The target, a DUF2442 domain-containing protein from Lachnospiraceae: MFHTIKSIKPLNDYILLATFTDNTVKIYDVKPLFTTIDAFKSLQHTPGLFEQVKVDVGGYGISWNDYLDLSCDDIREKVIIQDKEKIFKYA

The starting binder, a nanobody: EVQLVESGGGLVQPGGSLRLSCAASGRTSSLGAMAWFRQAPGQEREFVAGIILRYDVTLYADSVRGRFTNSRDNSKNTLYLQMNSLRAEDTAVYYCAAVRTLYGVEVNSPEYWDYWGQGTLVTVSS

A model of the two together, with the target as the first chain:
């Protein structure tokens, strides 16, 4: 069964707390997106926007507005990089 | 290295309370989160409660919400779990765990946690 997002909580410093329908909890840091995807910089520059995040109908993603979203897979499938060599491979 | 040492386990009657402690030592300044897991006989380790250290944000499993409280003493590098209204199903070995990076952590999954203590036994029995 594909597990979708049940709830999303915006925390300080652009951190999201996502709870899925199987009760998995993921901590997701949005800040790396500021340097890789220009559109996400609006979260830094528009007061209050980050806190307006909502779970999309059906739970297949989250959205801040019509132009900014992340899919359930974007949030759920992030693998912990367990050593610096794996991180270095893509830096 | 980080070392975690749990204490405070014991025998308590249903409805009672215990306070667990996890003392962290070593290179603790780079830790991103700490948590409590528990393991009953014949079961896998299950997440109980966690804390995101930088933001002081606490997380709880549904089965303990409202009964257990995570807190931390920054000056002592100690994580506490106050357990109230204990039930027989809370009987388990309780483990302290820690992880350095928050990026992509699945808090419920034991394999994402880098450091573990030896455990402290909590028995809830009448």
């Amino acid at each position: 069964m594909f597990h979708t997002i049940k709830s999303i909580k915006p925390l300080n410093d652009y951190i999201l707390l996502a709870t899925f329908t199987d009760n998995t909890v993921k901590i997701y840091d949005v800040k790396p997106l500021f340097t890789t995807i220009d559109a996400f910089k609006s979260l830094q520059h528009t007061p209050g926007l980050f806190e307006q995040v909502k779970v999309d109908v059906g739970g297949y993603g989250i959205s801040w507005n019509d132009y900014l979203d992340l899919s359930c897979d974007d949030i759920r499938e992030k693998v912990i990089i367990q050593d610096k060599e794996k991180i270095f491979k893509y830096a | 290295e980080v070392q975690l040492v749990e204490s405070g386990g014991g025998l308590v009657q249903p409805g009672g309370s215990l306070r667990l402690s996890c003392a962290a030592s070593g290179r603790t300044s780079s830790l991103g989160a700490m948590a409590w897991f528990r393991q009953a006989p014949g079961q896998e380790r299950e997440f109980v409660a966690g804390i995101i250290l930088r933001y002081d944000v606490t997380l709880y499993a549904d089965s303990v919400r409202g009964r257990f409280t995570n807190s931390r003493d920054n000056s002592k590098n100690t994580l506490y779990l106050q357990m109230n209204s204990l039930r027989a199903e809370d009987t388990a070995v309780y483990y302290c765990a820690a992880v350095r990076t928050l990026y992509g952590v699945e808090v419920n999954s034991p394999e994402y946690w880098d450091y573990w203590g030896q455990g402290t036994l909590v028995t809830v029995s009448s």

The site centres on the target's strand from N23 to D29, where exposed backbone runs among the side chains of V25, K26 and I27. Target L11, N12, D13, I15 and L17 lie nearby, along with P32 and the stretch from D74 to K84. Each chain is numbered sequentially, without an antibody scheme, and every replacement is in the binder.

All structures and binding effects here are inferred by computation, not observed. The starting design, which has no reliably modelled position on the target, is the first lead.

## G104N and N108Q

Are G104N and N108Q, both in CDR3, predicted to favour binding or disfavour it? They favour it strongly, and this mutant becomes the current lead. The binder now docks convincingly. N104 hydrogen-bonds to target K26 and the E77 backbone, and rests against Y28 and V79. Q108 lies against target T24 and V25 and bonds to the N23 and V25 backbone. Amides both donate and accept hydrogen bonds, so these two plausibly anchor the loop, though their shares cannot be separated.

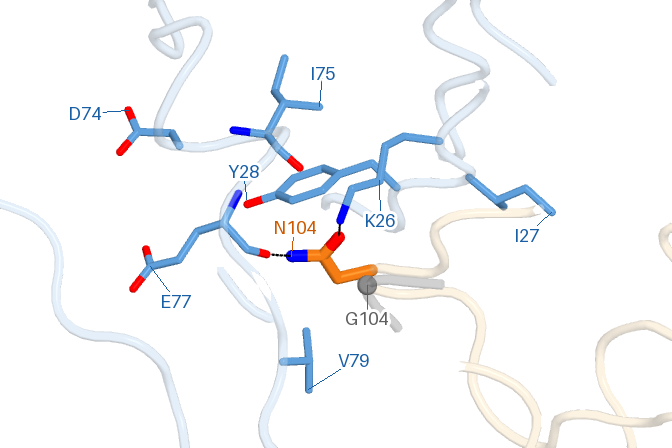
G104N near target K26, Y28, E77 and V79, with old side chains in gray, new in orange and target residues in blue. Only one of the repeated predictions is pictured each time, with dashes for its possible hydrogen bonds; the discussion ignores those that don't recur across predictions.

## Y103F and W113Y

Is the CDR3 mutant Y103F/W113Y a predicted improvement over the current lead? No, it is a step backward. F103 keeps target P32 and V79 but loses F88. The binder shifts, rearranging CDR2's contacts, and its residues 102 and 103 both lose their backbone bonds to target D29. Position 113 has no lasting target contact either way, so any effect there is probably indirect.

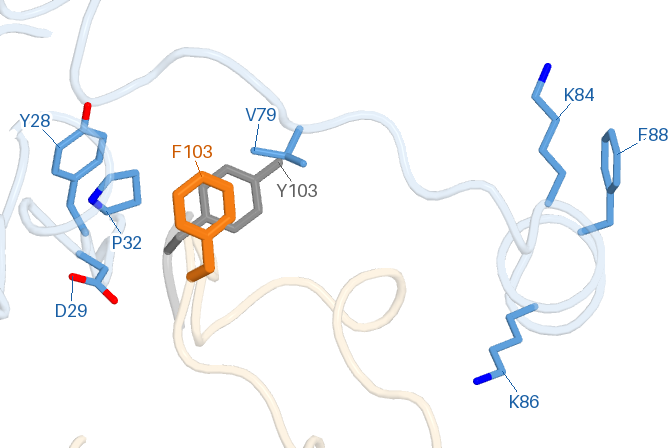
Y103F with target D29, P32, V79 and F88.

## V105F and V107A

Do V105F and V107A leave predicted binding better or worse? Far worse, with no dependable docking. In the lead, these CDR3 valines pair backbone to backbone with target I27 and V25 respectively, and V107 nestles against both. Valine favours an extended strand, so adding bulk at one position while trimming the other may undo the pairing.

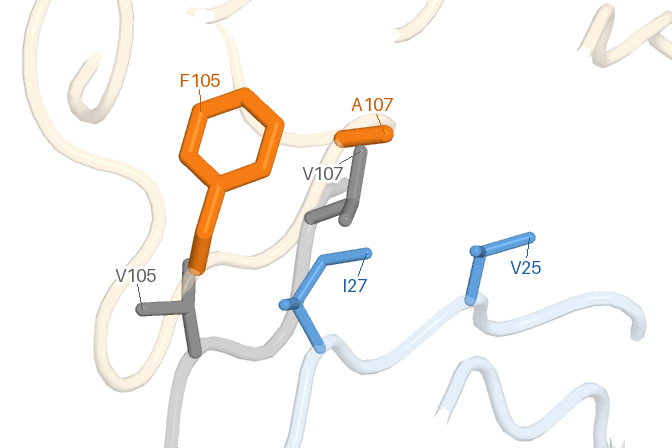
V105F and V107A beside target V25 and I27.

## E111L and Y112I

Do E111L and Y112I favour modelled binding or disfavour it? They disfavour it heavily, and the binder no longer settles in a clear position. In the lead's CDR3, E111 forms a salt bridge with target K78 and touches I81, while Y112 covers K78 and V79. Losing both the charge and the broad ring probably weakens this flank.

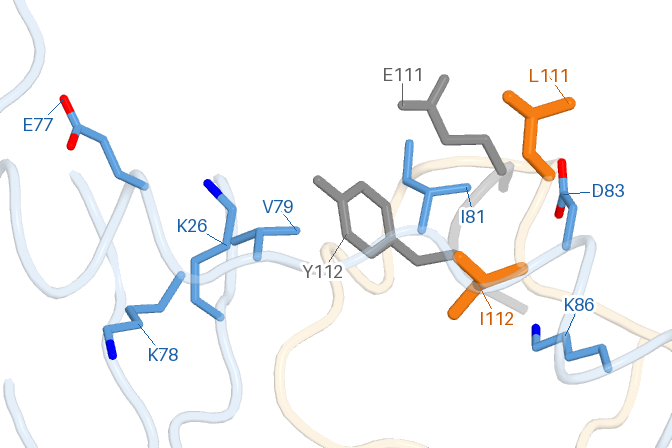
Y112I and E111L near target K78, V79 and I81.

## Y55Q, D56G and Y103F

Does the Y55Q/D56G/Y103F mutant improve on the current lead's predicted binding? Yes, by a wide margin, and all three replacements are carried forward. In CDR2, Y55 lay against target N12 and D13, whereas Q55 meets L11 and N12 and hydrogen-bonds to the N12 backbone. Position 56 stays clear of the target, though glycine may ease the loop's turn. F103 gives up target V79 and F88 but holds P32 and, this time, the D29 backbone bond. Y103F also appeared in a losing mutant, so its effect may depend on its partners.

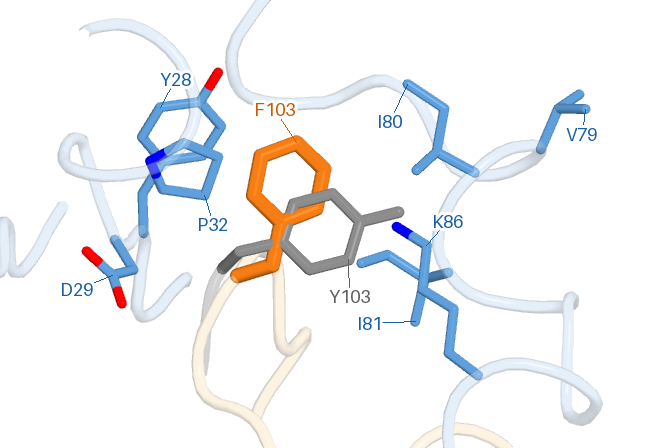
Y103F with target Y28, D29, P32 and V79.

## L102N, F103Y and N104S

With L102N, F103Y and N104S in CDR3, is binding expected to be better or worse? Worse, and the binder shifts. L102 sat against target I15 and I27 and bonded to the D29 backbone, but polar N102 only grazes D29. Y103 keeps its backbone bond and trades target P32 for Y90. The shorter S104 retains target K26 and Y28 but misses E77. Lost hydrophobic cover is one likely cost.

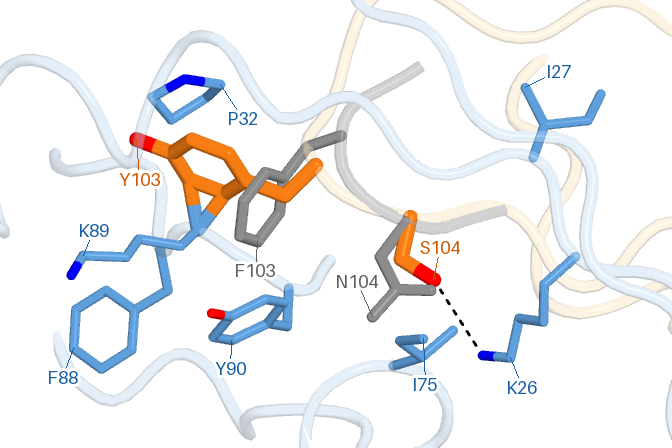
F103Y and N104S near target K26, P32 and Y90.

## A33F and T101N

Are A33F and T101N computed to favour binding or disfavour it? Neither, it seems, so the lead stays. Neither original residue engages the target steadily. F33 reaches from CDR1 to target I27, N101 in CDR3 brushes I81 and K84, and F103 picks up V79. These additions bring no evident gain.

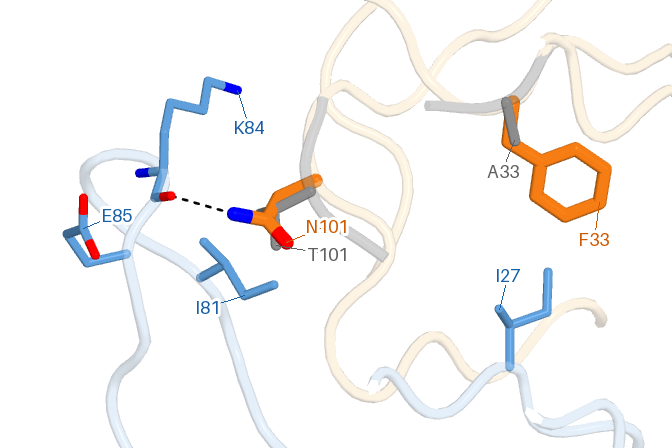
T101N and A33F near target I27, I81 and K84.

## A33F, I52L and S109N

Is A33F/I52L/S109N a predicted improvement over the current lead? No, it is on par. F33 again reaches target I27, which L52 in CDR2 touches just as isoleucine did. Position 109 in CDR3 stays off the target. Target I27 may already be covered well enough.

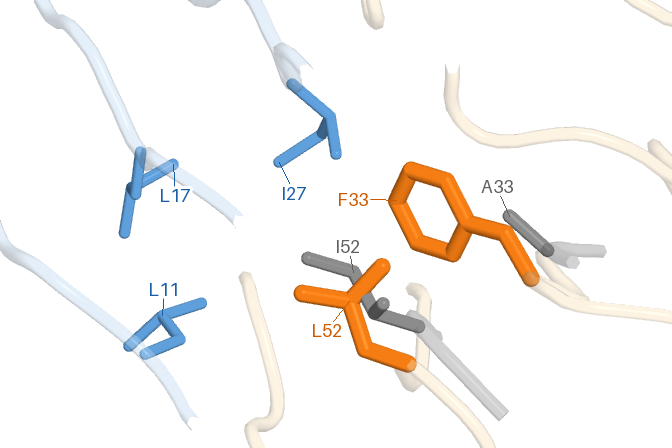
I52L and A33F with target L11, L17 and I27.

## V105K, Y112I and Y115F

Do the CDR3 replacements V105K, Y112I and Y115F make modelled binding better or worse? Much worse. K105 loses the backbone pairing with target I27 and merely skims the strand. I112 abandons target K78 and I81, and F103 lets go of P32. Position 115 has no stable contact before or after. Loosening strand and flank together probably explains the drop.

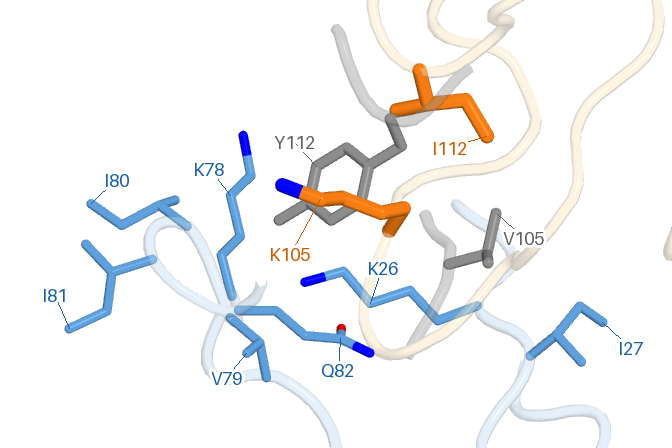
V105K and Y112I near target K26, I27, K78 and I81.

## L102V, F103Y and N104D

Should L102V, F103Y and N104D favour binding or disfavour it? They are predicted to disfavour it sharply. The smaller V102 keeps target I27 but loses I15 and the D29 backbone bond, while Y103 holds D29 but leaves P32. D104 makes a salt bridge with target K26 and exchanges Y28 and E77 for V79. The new charge pair does not rescue the combination.

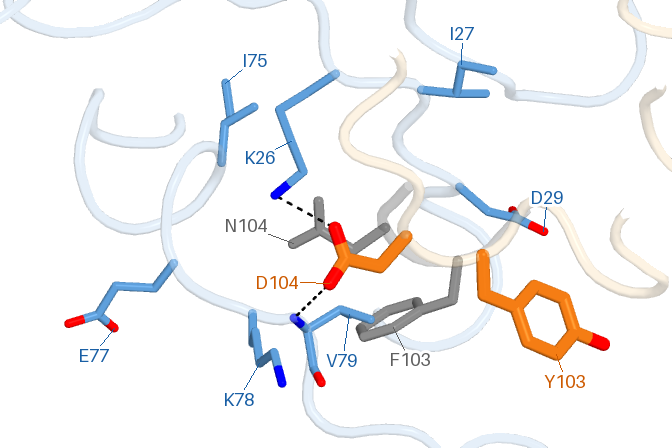
N104D and F103Y near target K26, D29, E77 and V79.

## R54K and V57M

Is the CDR2 mutant R54K/V57M expected to improve on the current lead? No, they are about level. K54 drops arginine's salt bridge with target D13, while the longer M57 extends from target L11 to K9 and L17. Either the effects cancel or neither matters much.

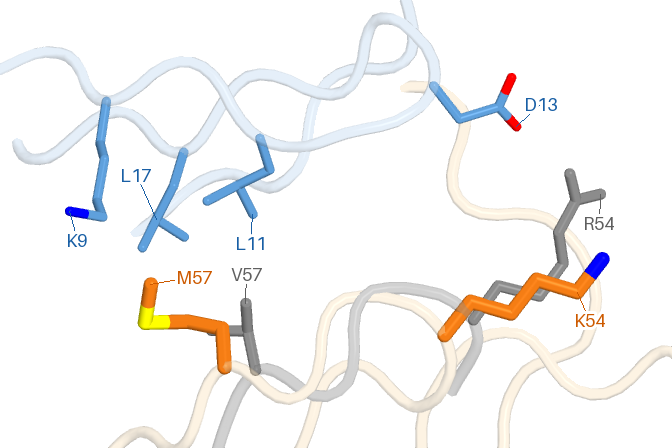
V57M and R54K with target K9, L11, D13 and L17.

## R27Y and Q108N

Do R27Y and Q108N leave predicted binding better or worse? Worse. The binder's position 27, in CDR1, has no persistent contact in either form. N108, a carbon shorter than glutamine, keeps the bond to the target's V25 backbone but loses the N23 bond and the snug fit against T24 and V25. Shorter reach is the likelier cause.

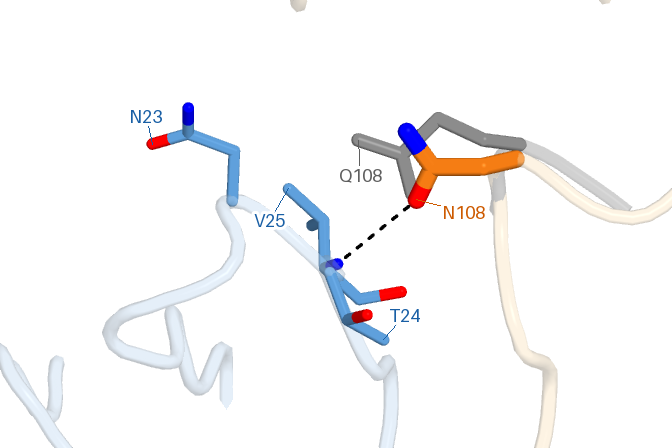
Q108N beside target N23, T24 and V25.

## I52F, R54Q and L102Y

Are I52F, R54Q and L102Y predicted to favour binding or disfavour it? They disfavour it greatly, leaving no credible docking. The binder's I52 and L102 both met target I27, where two aromatic rings may not fit. Neutral Q54 also cannot form the salt bridge with target D13.

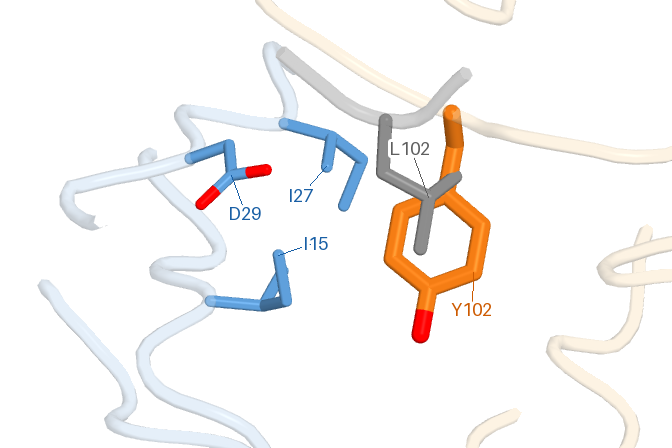
L102Y near target I15, I27 and D29.

## R54Y, L102S and E106L

Is R54Y/L102S/E106L a modelled improvement over the current lead? No, it is a long step backward, and its placement is uncertain. The mutant removes the charge facing target D13, the leucine covering I15 and I27, and the CDR3 glutamate lying along T24 and K26. Any of these losses could contribute.

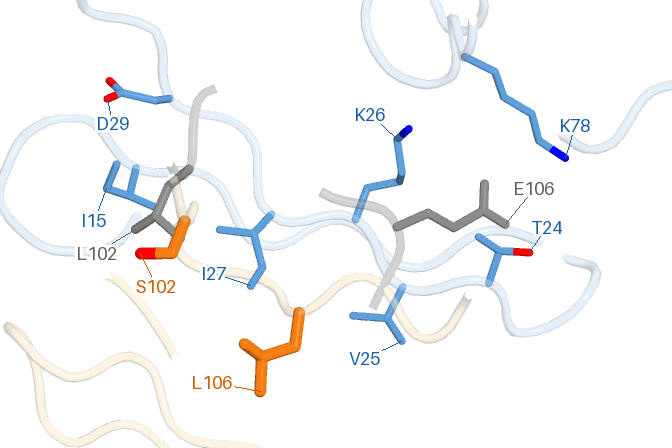
L102S and E106L, laid onto the earlier design's pose, near target I15, T24, K26 and I27.

## R54W and F103R

With R54W and F103R, is predicted binding better or worse? Worse. W54 loses the salt bridge with target D13 and finds no other partner. R103 preserves the contacts with target D29 and P32, and E106 gains a salt bridge with K26. Since K54 lost the D13 bridge without a net cost, the contacts do not fully explain this result.

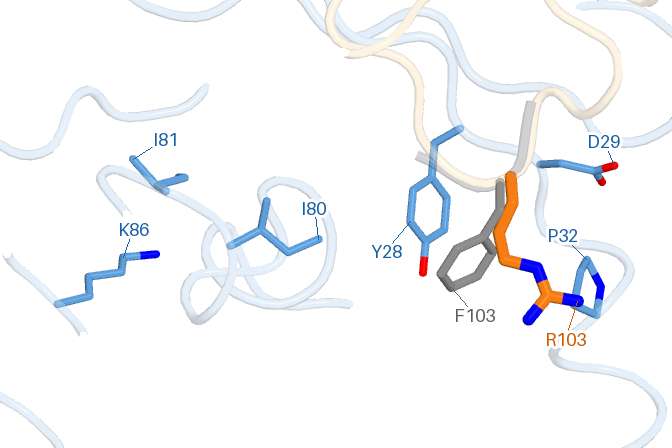
F103R with target Y28, D29 and P32.

## Q55L and D114G

Do Q55L and D114G favour computed binding or disfavour it? Neither, apparently. L55 still sits against target L11 and N12, without the hydrogen bond, and G114 in CDR3 forfeits a salt bridge with K84. Meanwhile F103 gains target I87 and L102 loses I15. Both polar links look dispensable in this combination.

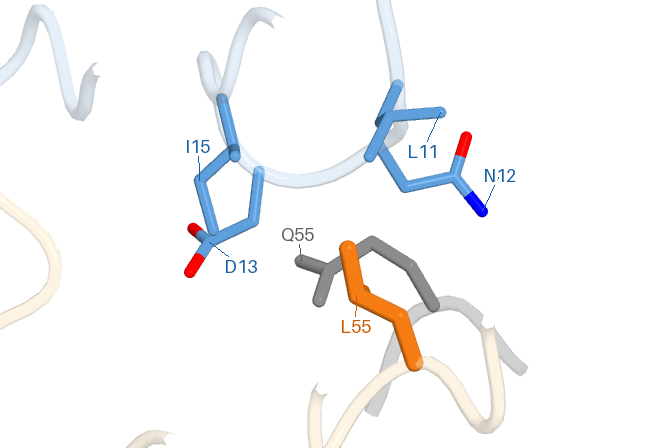
Q55L with target L11, N12, D13 and I15.

## R54H and Y112I

Is R54H/Y112I a predicted improvement over the current lead? No, it falls behind. H54 loses target D13, and I112 only brushes I80 where tyrosine covered K78 and I81. Every mutant containing Y112I fares worse, which suggests the ring matters, although that replacement never appears alone.

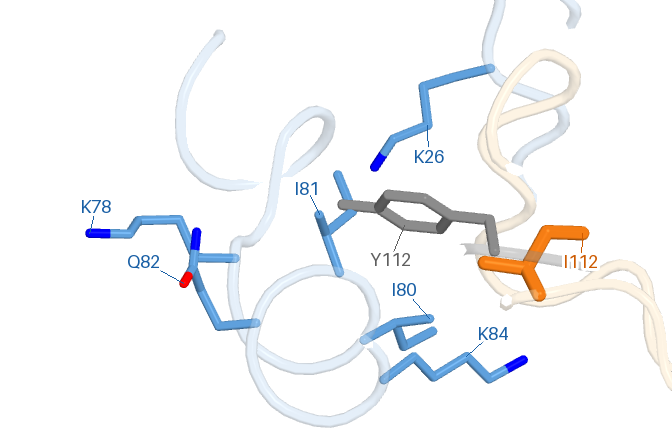
Y112I near target K78, I80 and I81.

## What the target wants

The best design carries Y55Q, D56G, Y103F, G104N and N108Q, with a confidently modelled interface and far better predicted binding than the start.

Its sequence: EVQLVESGGGLVQPGGSLRLSCAASGRTSSLGAMAWFRQAPGQEREFVAGIILRQGVTLYADSVRGRFTNSRDNSKNTLYLQMNSLRAEDTAVYYCAAVRTLFNVEVQSPEYWDYWGQGTLVTVSS

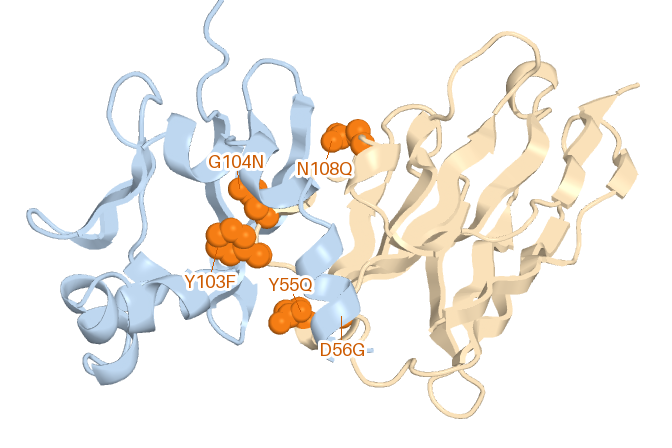
The whole final complex, with the target pale blue, the binder pale orange and side chains that differ from the start as orange spheres.

The predictions favour a CDR3 that pairs with the target's strand, through backbone bonds from binder 102 and 103 to D29, 105 to I27 and 107 to V25. They favour leucine at 102 over target I15 and I27, phenylalanine at 103 against P32, and valines at 105 and 107. Amides suit the flanking positions: asparagine at 104 for target K26 and E77, and glutamine at 108 to reach N23. Tyrosine at 112 covers target K78 and I81.

In CDR2, the predictions favour isoleucine or leucine at 52 against target I27, and glutamine or leucine at 55 against L11 and N12, alongside glycine at 56. Arginine at 54, facing target D13, is a reasonable default, though lysine is tolerated together with M57.

Because replacements come in groups, these single-position preferences are inferences. The predictions argue against smaller, polar or aromatic residues at 102, bulk or charge at 105, shortening 107 or 108, and removing the ring at 112. Extra contacts and salt bridges are no assurance of better predicted binding, especially when the backbone pairing loosens.